The target was a cell-wall binding lipoprotein from Bacteroidota.

Target sequence: MKKILFASILALSLFSCSENKSQHAPVVENAVDNAESSVSGAIKKNTRYSSREGNLVQEIYLELIKNDKTLQDLDLRIENIQKETETSISEYDDVIQKSETYYNDATVLSGSITDSITKKQIEKEIKASAEKYDVKTQTIRDLIAKIKANRTTLHDQYLVFKIRKTLPEIEKYQKAHPLKTDSLNQFINKQNKLLEELKNLK

Starting antibody Fv, numbered sequentially along each chain: VH: QVQLQESGPGLVKPSETLSLTCTVSGGLVYDFYWSWIRQPPGKGLEWIGYITPSGSTYYNPSLRSRVTISVDTSKNQFSLKLSSVTAADTAVYYCARLQEGKSFLSSALDIWGQGTMVTVSS VL: DIQMTQSPSSLSASVGDRVTITCQASQDIIFSLNWYQQKPGKAPKLLIYDADKLHTGVPSRFSGSGSGTDFTFTISSLQPEDIATYYCQQKLFTTITFGLGTKVDIK

Modelled complex:
Amino acid sequence: MKKILFASILALSLFSCSENKSQHAPVVENAVDNAESSVSGAIKKNTRYSSREGNLVQEIYLELIKNDKTLQDLDLRIENIQKETETSISEYDDVIQKSETYYNDATVLSGSITDSITKKQIEKEIKASAEKYDVKTQTIRDLIAKIKANRTTLHDQYLVFKIRKTLPEIEKYQKAHPLKTDSLNQFINKQNKLLEELKNLK
Amino acid sequence: QVQLQESGPGLVKPSETLSLTCTVSGGLVYDFYWSWIRQPPGKGLEWIGYITPSGSTYYNPSLRSRVTISVDTSKNQFSLKLSSVTAADTAVYYCARLQEGKSFLSSALDIWGQGTMVTVSS
Amino acid sequence: DIQMTQSPSSLSASVGDRVTITCQASQDIIFSLNWYQQKPGKAPKLLIYDADKLHTGVPSRFSGSGSGTDFTFTISSLQPEDIATYYCQQKLFTTITFGLGTKVDIK
């Protein structure tokens, strides 16, 4: 029973996979897929290898636009500007952060001054310098804030656009690969026949 | 809208490392400054540290030698590790967003998680 | 090392009373002070930022004032839902410090 069941289960699993092959339709119409498009192929490929971006929406989108030079150029320009946003503002943010760290460290060190008159004067000088720096950098910080806000808006709008463009394609894939109960019911019948045979063994 | 949820073990043994994760939803973890704050039972708030979008970290000097704050962009999370814990580290731990204002001198903890209780006990 | 001295540590007042809480910094922190409300068993909630600016959605009975070293938080007419502990917090540069809190109760 165990040895035969194990071997039969393994063979039936392999055999059932073979029978399910006749019911799976890797588009049974093999060579007739020529009209379907590369998008359907990209969806199939995703099950066979890892995505470089780890994202099926992006892979479908790239296949959708494969022959659309305008959208290809836009995708590249958006990818580049997102990277350039980090580069373009990082030097400014770095200087501002270093300035904040300096003022903090100077304030901490000023706490060790023993002459109370000198201590208060130095603390005043640190704060005056920080306030002057705040005023001097206001325009740059406003421009950086606007760039960051635009980065967020661009991210959201482009993501929505890509999802809306690709959603119909996954729906087409689902329609082309219908899930049917017939093969599952047939398999249940095979299971039930074995259960009935076991019940009748005495 | 940005929402924050702390997760992690509620009980940690003395001398071990406390490890907490904050999951960010409704926003991207790399867009903001993220902070950890704790509150011992019946006591006030104590700032632990924050991390910037560039990955720079700033820590409470009293905890700095034991604290690590990090970001995992793939999971949209940020984390706290506090090493060598004792009973004094028993507290509610909060994650929070440190929102920068228009002024160089302006920032506030404007969004908080609900908090998670961590007890250090053998 | 900026210390925040918050006063009083607790108070009791009647509904409708004006409540005043003060916070004093050990050094000039310009306007870099925030106020938080924490109700029992809840996370803190930002009320006032940059000394005197009301956070979005916060009732107008809450206000803040001050600059430099002396800051004041006011509830113009205390309501039952205002039972909480209130904290001031500074972040002049990179280090964040909280006051010890003021527990507000109804008489």

Every structure and effect on binding here came from prediction, so these are presumably fair estimates, but none was measured.

## Mutant 1

Changing VH Tyr58 to Arg and VL Phe93 to Asp was predicted to be very harmful, and the starting design stayed. VH Tyr58 had hydrogen bonded to target Thr101, while VL Phe93 had rested against target Tyr103, Asn104, Lys127 and Ala130. The mutant could not be placed reliably, so its contacts were unknown. Trading aromatic rings for charges probably cost packing, though either substitution could have been responsible.

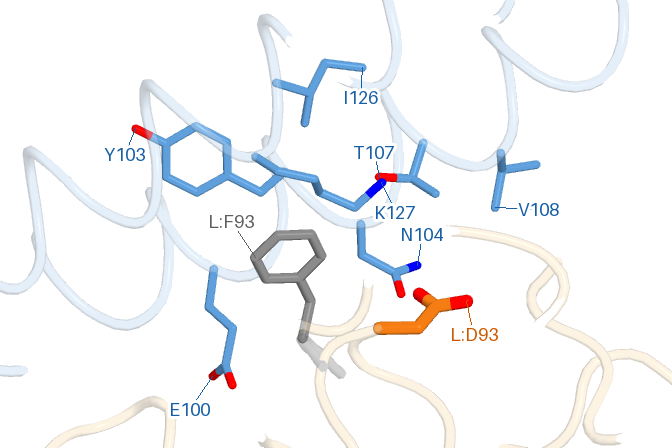
VL Phe93 to Asp is overlaid on the earlier pose near target Tyr103, Asn104 and Lys127, with the old side chain gray, the new one orange and target residues blue. Here and below, any dashes link polar atoms that lie close in one sampled model; the text counts only contacts that most of the models share.

## Mutant 2

VL Gln27 to Lys strengthened predicted binding and was carried forward. The glutamine had hydrogen bonded to target Lys127, whereas the lysine only grazed target Thr107. The pose shifted, loosening VL's hold on target Lys127 but adding hydrogen bonds from the VH Asp31 backbone to target Lys148 and from VH Thr52 to target Gln97. The benefit probably came from this repositioning.

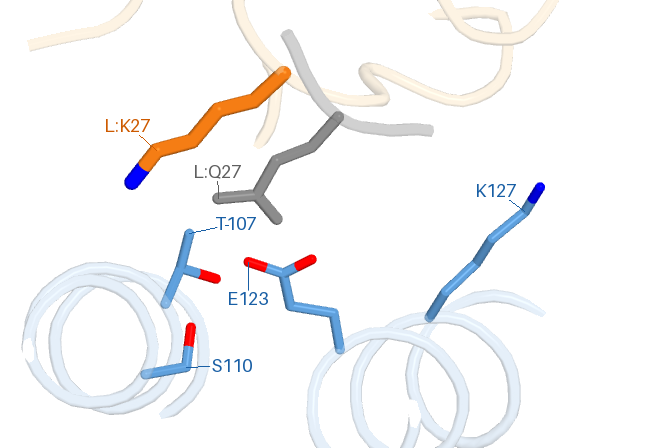
VL Gln27 to Lys is shown with target Thr107, Glu123 and Lys127.

## Mutant 3

With VH Ser106 to Asp and VL Phe31 to Leu, the antibody was a poorer predicted binder, and the pair was dropped. The VH Ser106 backbone had hydrogen bonded to target Arg141, which the aspartate hardly reached despite its complementary charge. The smaller leucine lost the ring's contact with target Asp134. A new salt bridge from VL Lys27 to target Glu123 apparently did not compensate.

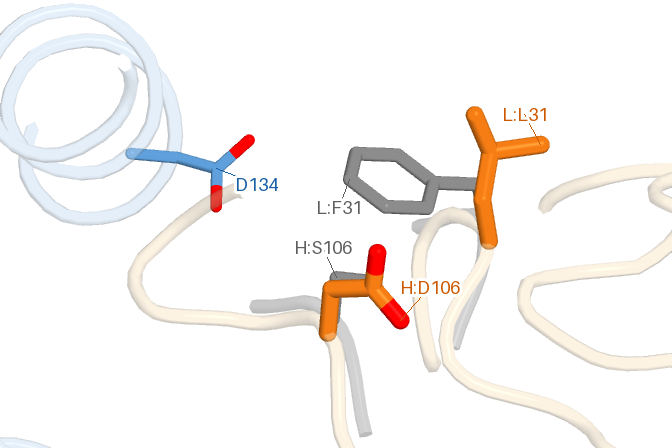
VH Ser106 to Asp and VL Phe31 to Leu are shown with target Asp134.

## Mutant 4

VH Thr52 to Pro with VH Lys102 to His was harmless in the prediction, but no improvement, so it was not kept. Proline still touched target Gln97 but could not make threonine's hydrogen bond. Histidine, like lysine, only brushed the target around Arg141 and Asp142. A new backbone hydrogen bond from VH Gly101 to target Arg141 may have offset the loss.

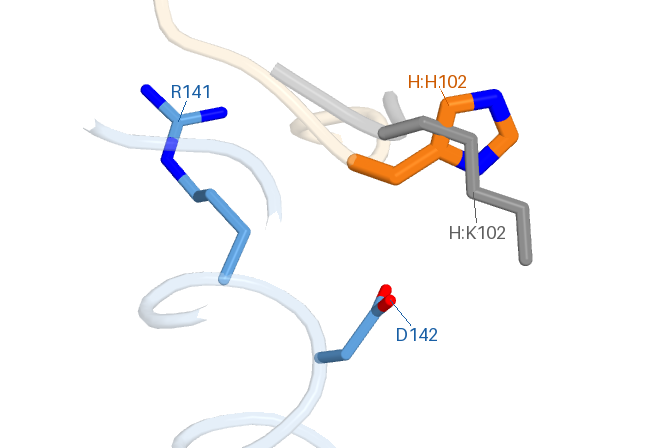
VH Lys102 to His is shown with target Arg141 and Asp142.

## Mutant 5

Substituting VH Glu100 to Gln and VH Lys102 to Arg weakened predicted binding, and neither was retained. VH Glu100 had been close to the like-charged target Asp93, but had also formed a salt bridge with target Arg141. Glutamine removed both interactions, while the arginine paired with target Asp142. VH Thr52, Ser54 and Ser56 lost their hydrogen bonds to target Gln97, so the new ion pair may have been outweighed by losses elsewhere.

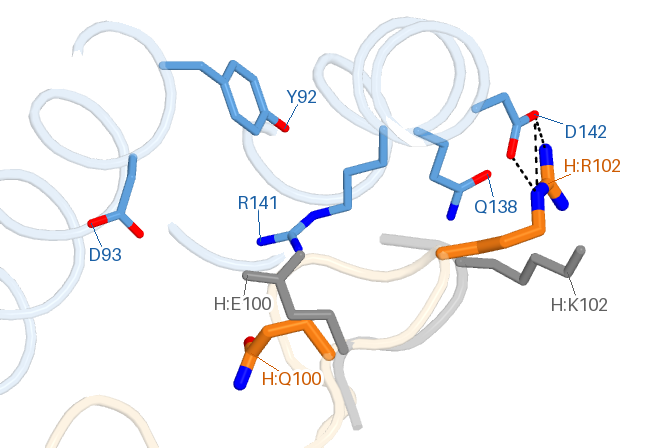
VH Glu100 to Gln and VH Lys102 to Arg are shown with target Asp93, Arg141 and Asp142.

## Mutant 6

The combination of VH Glu100 to Ile and VH Leu105 to Tyr came out behind in the prediction and was set aside. Isoleucine gave up the salt bridge to target Arg141 and found no lasting contact. VH Leu105 had touched target Ala130 and Asp134, with a backbone hydrogen bond to the latter, but tyrosine leaned on target Glu131 instead. Either change in CDR-H3 could have explained the decline.

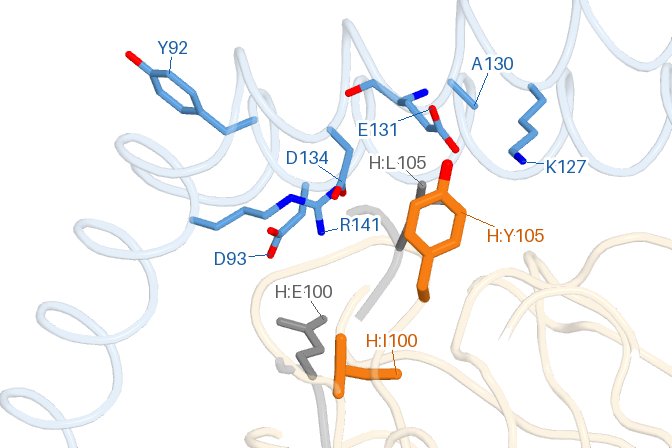
VH Glu100 to Ile and VH Leu105 to Tyr are shown with target Ala130, Glu131, Asp134 and Arg141.

## Mutant 7

VH Ser54 to Glu plus VL Thr94 to Ile made the antibody less likely to bind, by the model, and was discarded. Glutamate kept serine's hydrogen bond to target Gln97 but brought a negative charge beside target Asp93. Isoleucine still lay against target Glu100 and Asn104, and reached Thr101, but lacked the hydroxyl that had bonded to Asn104. Charge repulsion and the missing hydrogen bond were both plausible causes.

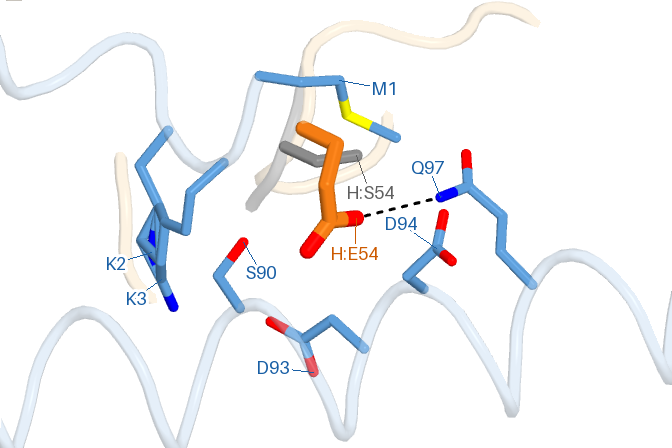
VH Ser54 to Glu is shown with target Asp93, Asp94 and Gln97.

## Mutant 8

VH Tyr30 to Phe and VH Leu105 to Trp together were predicted to be helpful, and joined VL Lys27 in the best design so far. The tyrosine had merely skimmed target Arg151, whereas phenylalanine settled against target Glu86 and Ile89. Tryptophan lost leucine's backbone hydrogen bond but covered target Ala130, Glu131 and Asp134. Unlike the tyrosine in mutant 6, it reached Glu131 without abandoning the others.

VH Tyr33 also gained hydrogen bonds to target Asp93 and Gln97 as CDR-H2 lost some to Gln97. Broader packing probably helped, though neither substitution was tested alone.

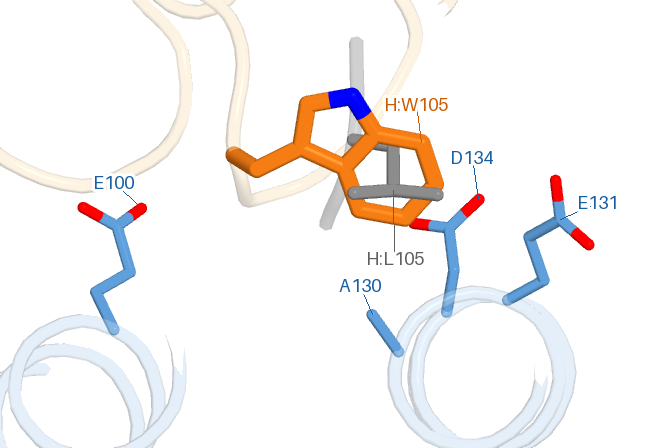
VH Leu105 to Trp is shown with target Ala130, Glu131 and Asp134.

## Mutant 9

Changing VH Leu28 to Phe and VH Asp31 to Met gave a better predicted binder, and both were kept. Leucine had touched only target Arg151, while the ring extended to target Thr152 and His155 as well. Methionine exchanged aspartate's salt bridge with target Arg151 for packing, and preserved the backbone hydrogen bond to target Lys148. Lysine and arginine have long hydrocarbon stems, which may explain why this basic patch accepted a more hydrophobic CDR-H1.

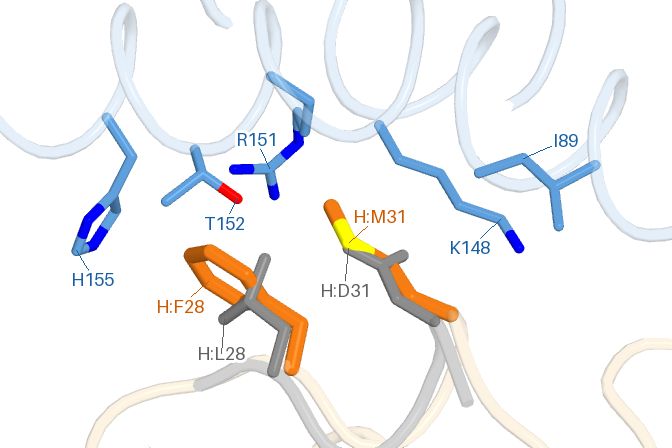
VH Leu28 to Phe and VH Asp31 to Met are shown with target Lys148, Arg151, Thr152 and His155.

## Mutant 10

VH Phe104 to Leu left predicted binding about the same and was not adopted. Leucine lost the ring's contacts with target Glu100, Tyr103 and Ala130, but gained Ile96 and stayed against Tyr133, Asp134 and Arg141. The backbone hydrogen bond to target Asp134 survived. A sizeable hydrophobic side chain seemed sufficient here, aromatic or not.

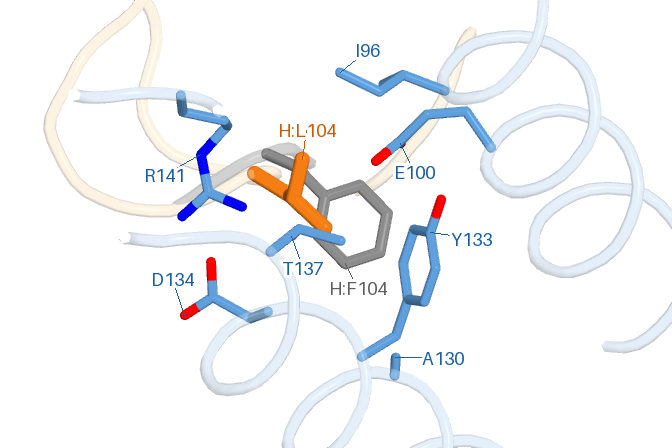
VH Phe104 to Leu is shown with target Ile96, Tyr133, Asp134 and Arg141.

## Mutant 11

Swapping VL Lys91 to Arg was neutral in the prediction, so lysine stayed. Each formed a salt bridge with target Glu100, suggesting that either positive group could serve.

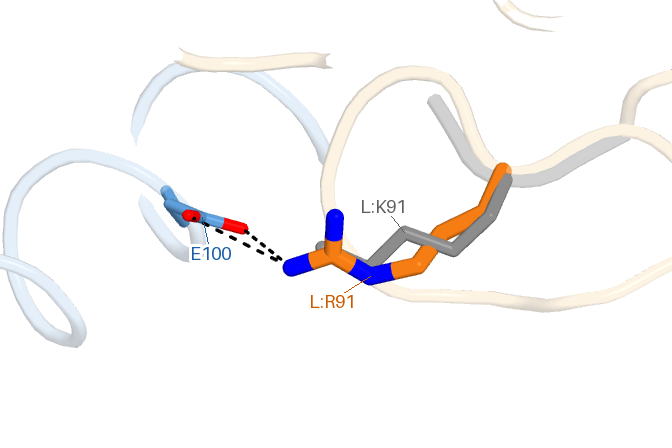
VL Lys91 to Arg is shown with target Glu100.

## Mutant 12

Predicted binding was weaker with VH Ser54 to Phe and VL Thr95 to Asn, which were dropped. By this stage VH Ser54 sat against target Asp93 and Asp94, hydrogen bonding to Asp93 through both backbone and side chain. Phenylalanine touched target Ser90 and Asp93 without those bonds. The pose moved, and VH Thr52 also lost its bond to target Asp93. VL position 95 scarcely met target Asn104 before or after, making the bulky ring the likelier cause.

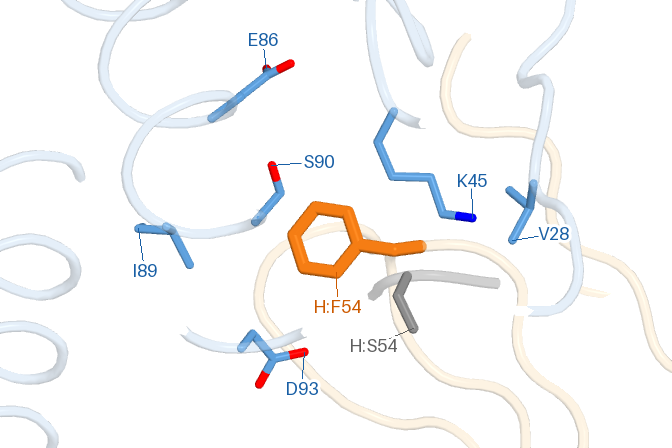
VH Ser54 to Phe is shown near target Ile89, Ser90 and Asp93, with the old binder overlaid on the new pose.

## Mutant 13

VH Ser54 to Tyr with VH Glu100 to Gln came out behind in the prediction and was not kept. Tyrosine lay on target Ile89, Ser90 and Asp93, but its hydroxyl did not replace serine's hydrogen bonds, and the bond from VH Thr52 to target Asp93 disappeared. VH Glu100 had by now only a faint contact with target Arg141, and glutamine had no steady one. This again pointed toward position 54, without isolating it.

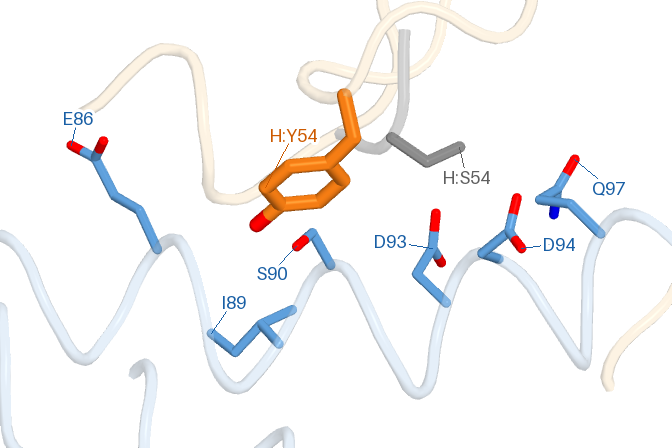
VH Ser54 to Tyr is shown with target Ile89, Ser90, Asp93 and Asp94.

## Mutant 14

VH Lys102 to Gly made little difference to predicted binding and was not carried forward. Lysine had bonded to target Arg141 through its backbone, while glycine only skirted target Asp134, Gln138 and Arg141. Neither the side chain nor that bond appeared essential.

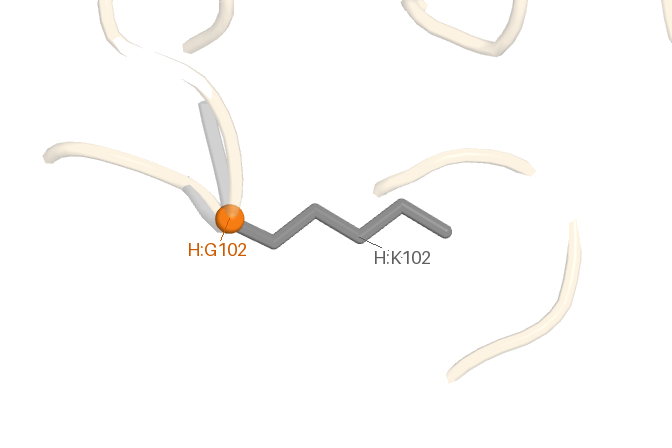
VH Lys102 to Gly is shown with no target residue near enough to be drawn.

## Mutant 15

Changing VH Tyr33 to Phe was predicted to be harmless, though no better, and tyrosine stayed. Removing the hydroxyl ended the hydrogen bonds to target Asp93 and Gln97, but the ring rested against Gln97. Such bonds may add little when water can supply substitutes, and new packing by VH Phe104 and VL Phe93 may have compensated.

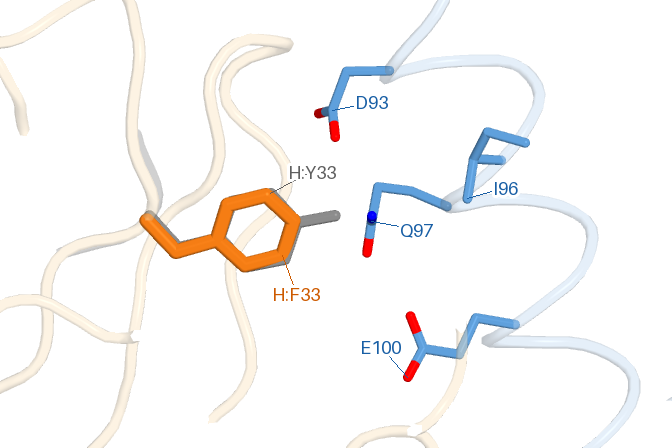
VH Tyr33 to Phe is shown with target Asp93 and Gln97.

## Mutant 16

With VL Lys27 to Leu and VL Phe93 to Thr, the antibody was a poorer predicted binder, and neither was retained. VL Lys27 had come to hydrogen bond with the backbone of target Thr107, whereas leucine made no stable contact. Threonine hydrogen bonded to target Asn104 but lost the ring's contacts with target Tyr103 and Ala130. As in mutant 1, losing this ring was a plausible cause, though the other substitution may have contributed.

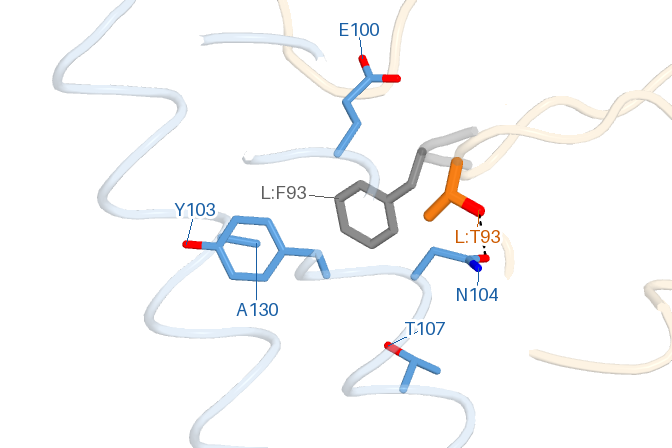
VL Phe93 to Thr is shown with target Tyr103, Asn104 and Ala130.

## What the predictions favored

The best design overall was mutant 9, a far better predicted binder than the start, with a confidently modelled interface. It carried VL Gln27 to Lys, and VH Leu28 to Phe, Tyr30 to Phe, Asp31 to Met and Leu105 to Trp.

Final sequence: VH: QVQLQESGPGLVKPSETLSLTCTVSGGFVFMFYWSWIRQPPGKGLEWIGYITPSGSTYYNPSLRSRVTISVDTSKNQFSLKLSSVTAADTAVYYCARLQEGKSFWSSALDIWGQGTMVTVSS VL: DIQMTQSPSSLSASVGDRVTITCQASKDIIFSLNWYQQKPGKAPKLLIYDADKLHTGVPSRFSGSGSGTDFTFTISSLQPEDIATYYCQQKLFTTITFGLGTKVDIK

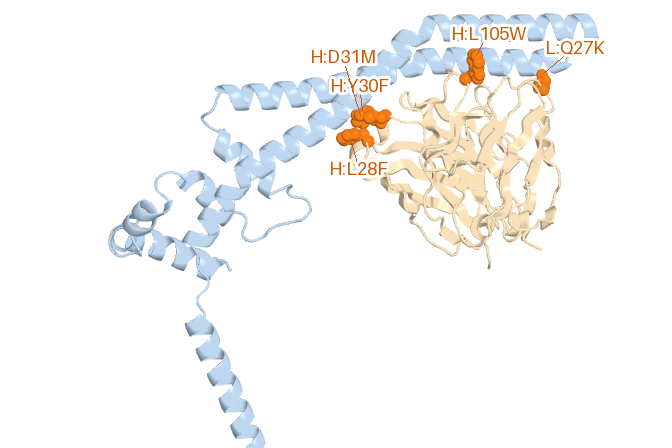
The final complex is shown with the target pale blue, the binder pale orange and the side chains changed from the start as orange spheres.

The predictions favored large hydrophobic side chains lying along this charged, helical surface. VH Phe28, Phe30 and Met31 covered the area around target Ile89, Lys148 and Arg151. VH Trp105 and either Phe or Leu at VH 104 covered the area around target Asp134, and VL Phe93 lay against target Tyr103.

Between these patches, the predictions favored polar partners: a small Ser at VH 54 for target Asp93, Tyr at VH 58 for target Gln97 and Thr101, Lys or Arg at VL 91 for target Glu100, and Thr at VL 94 for target Asn104. Lys was preferred at VL 27, while the VH 102 side chain and the VH Tyr33 hydroxyl were dispensable.

The changes to avoid were acidic or bulky residues at VH 54, small polar residues at VL 93, and replacement of VH Glu100. Each was tested only alongside another substitution, so these warnings were tentative, but every mutant containing one had weaker predicted binding.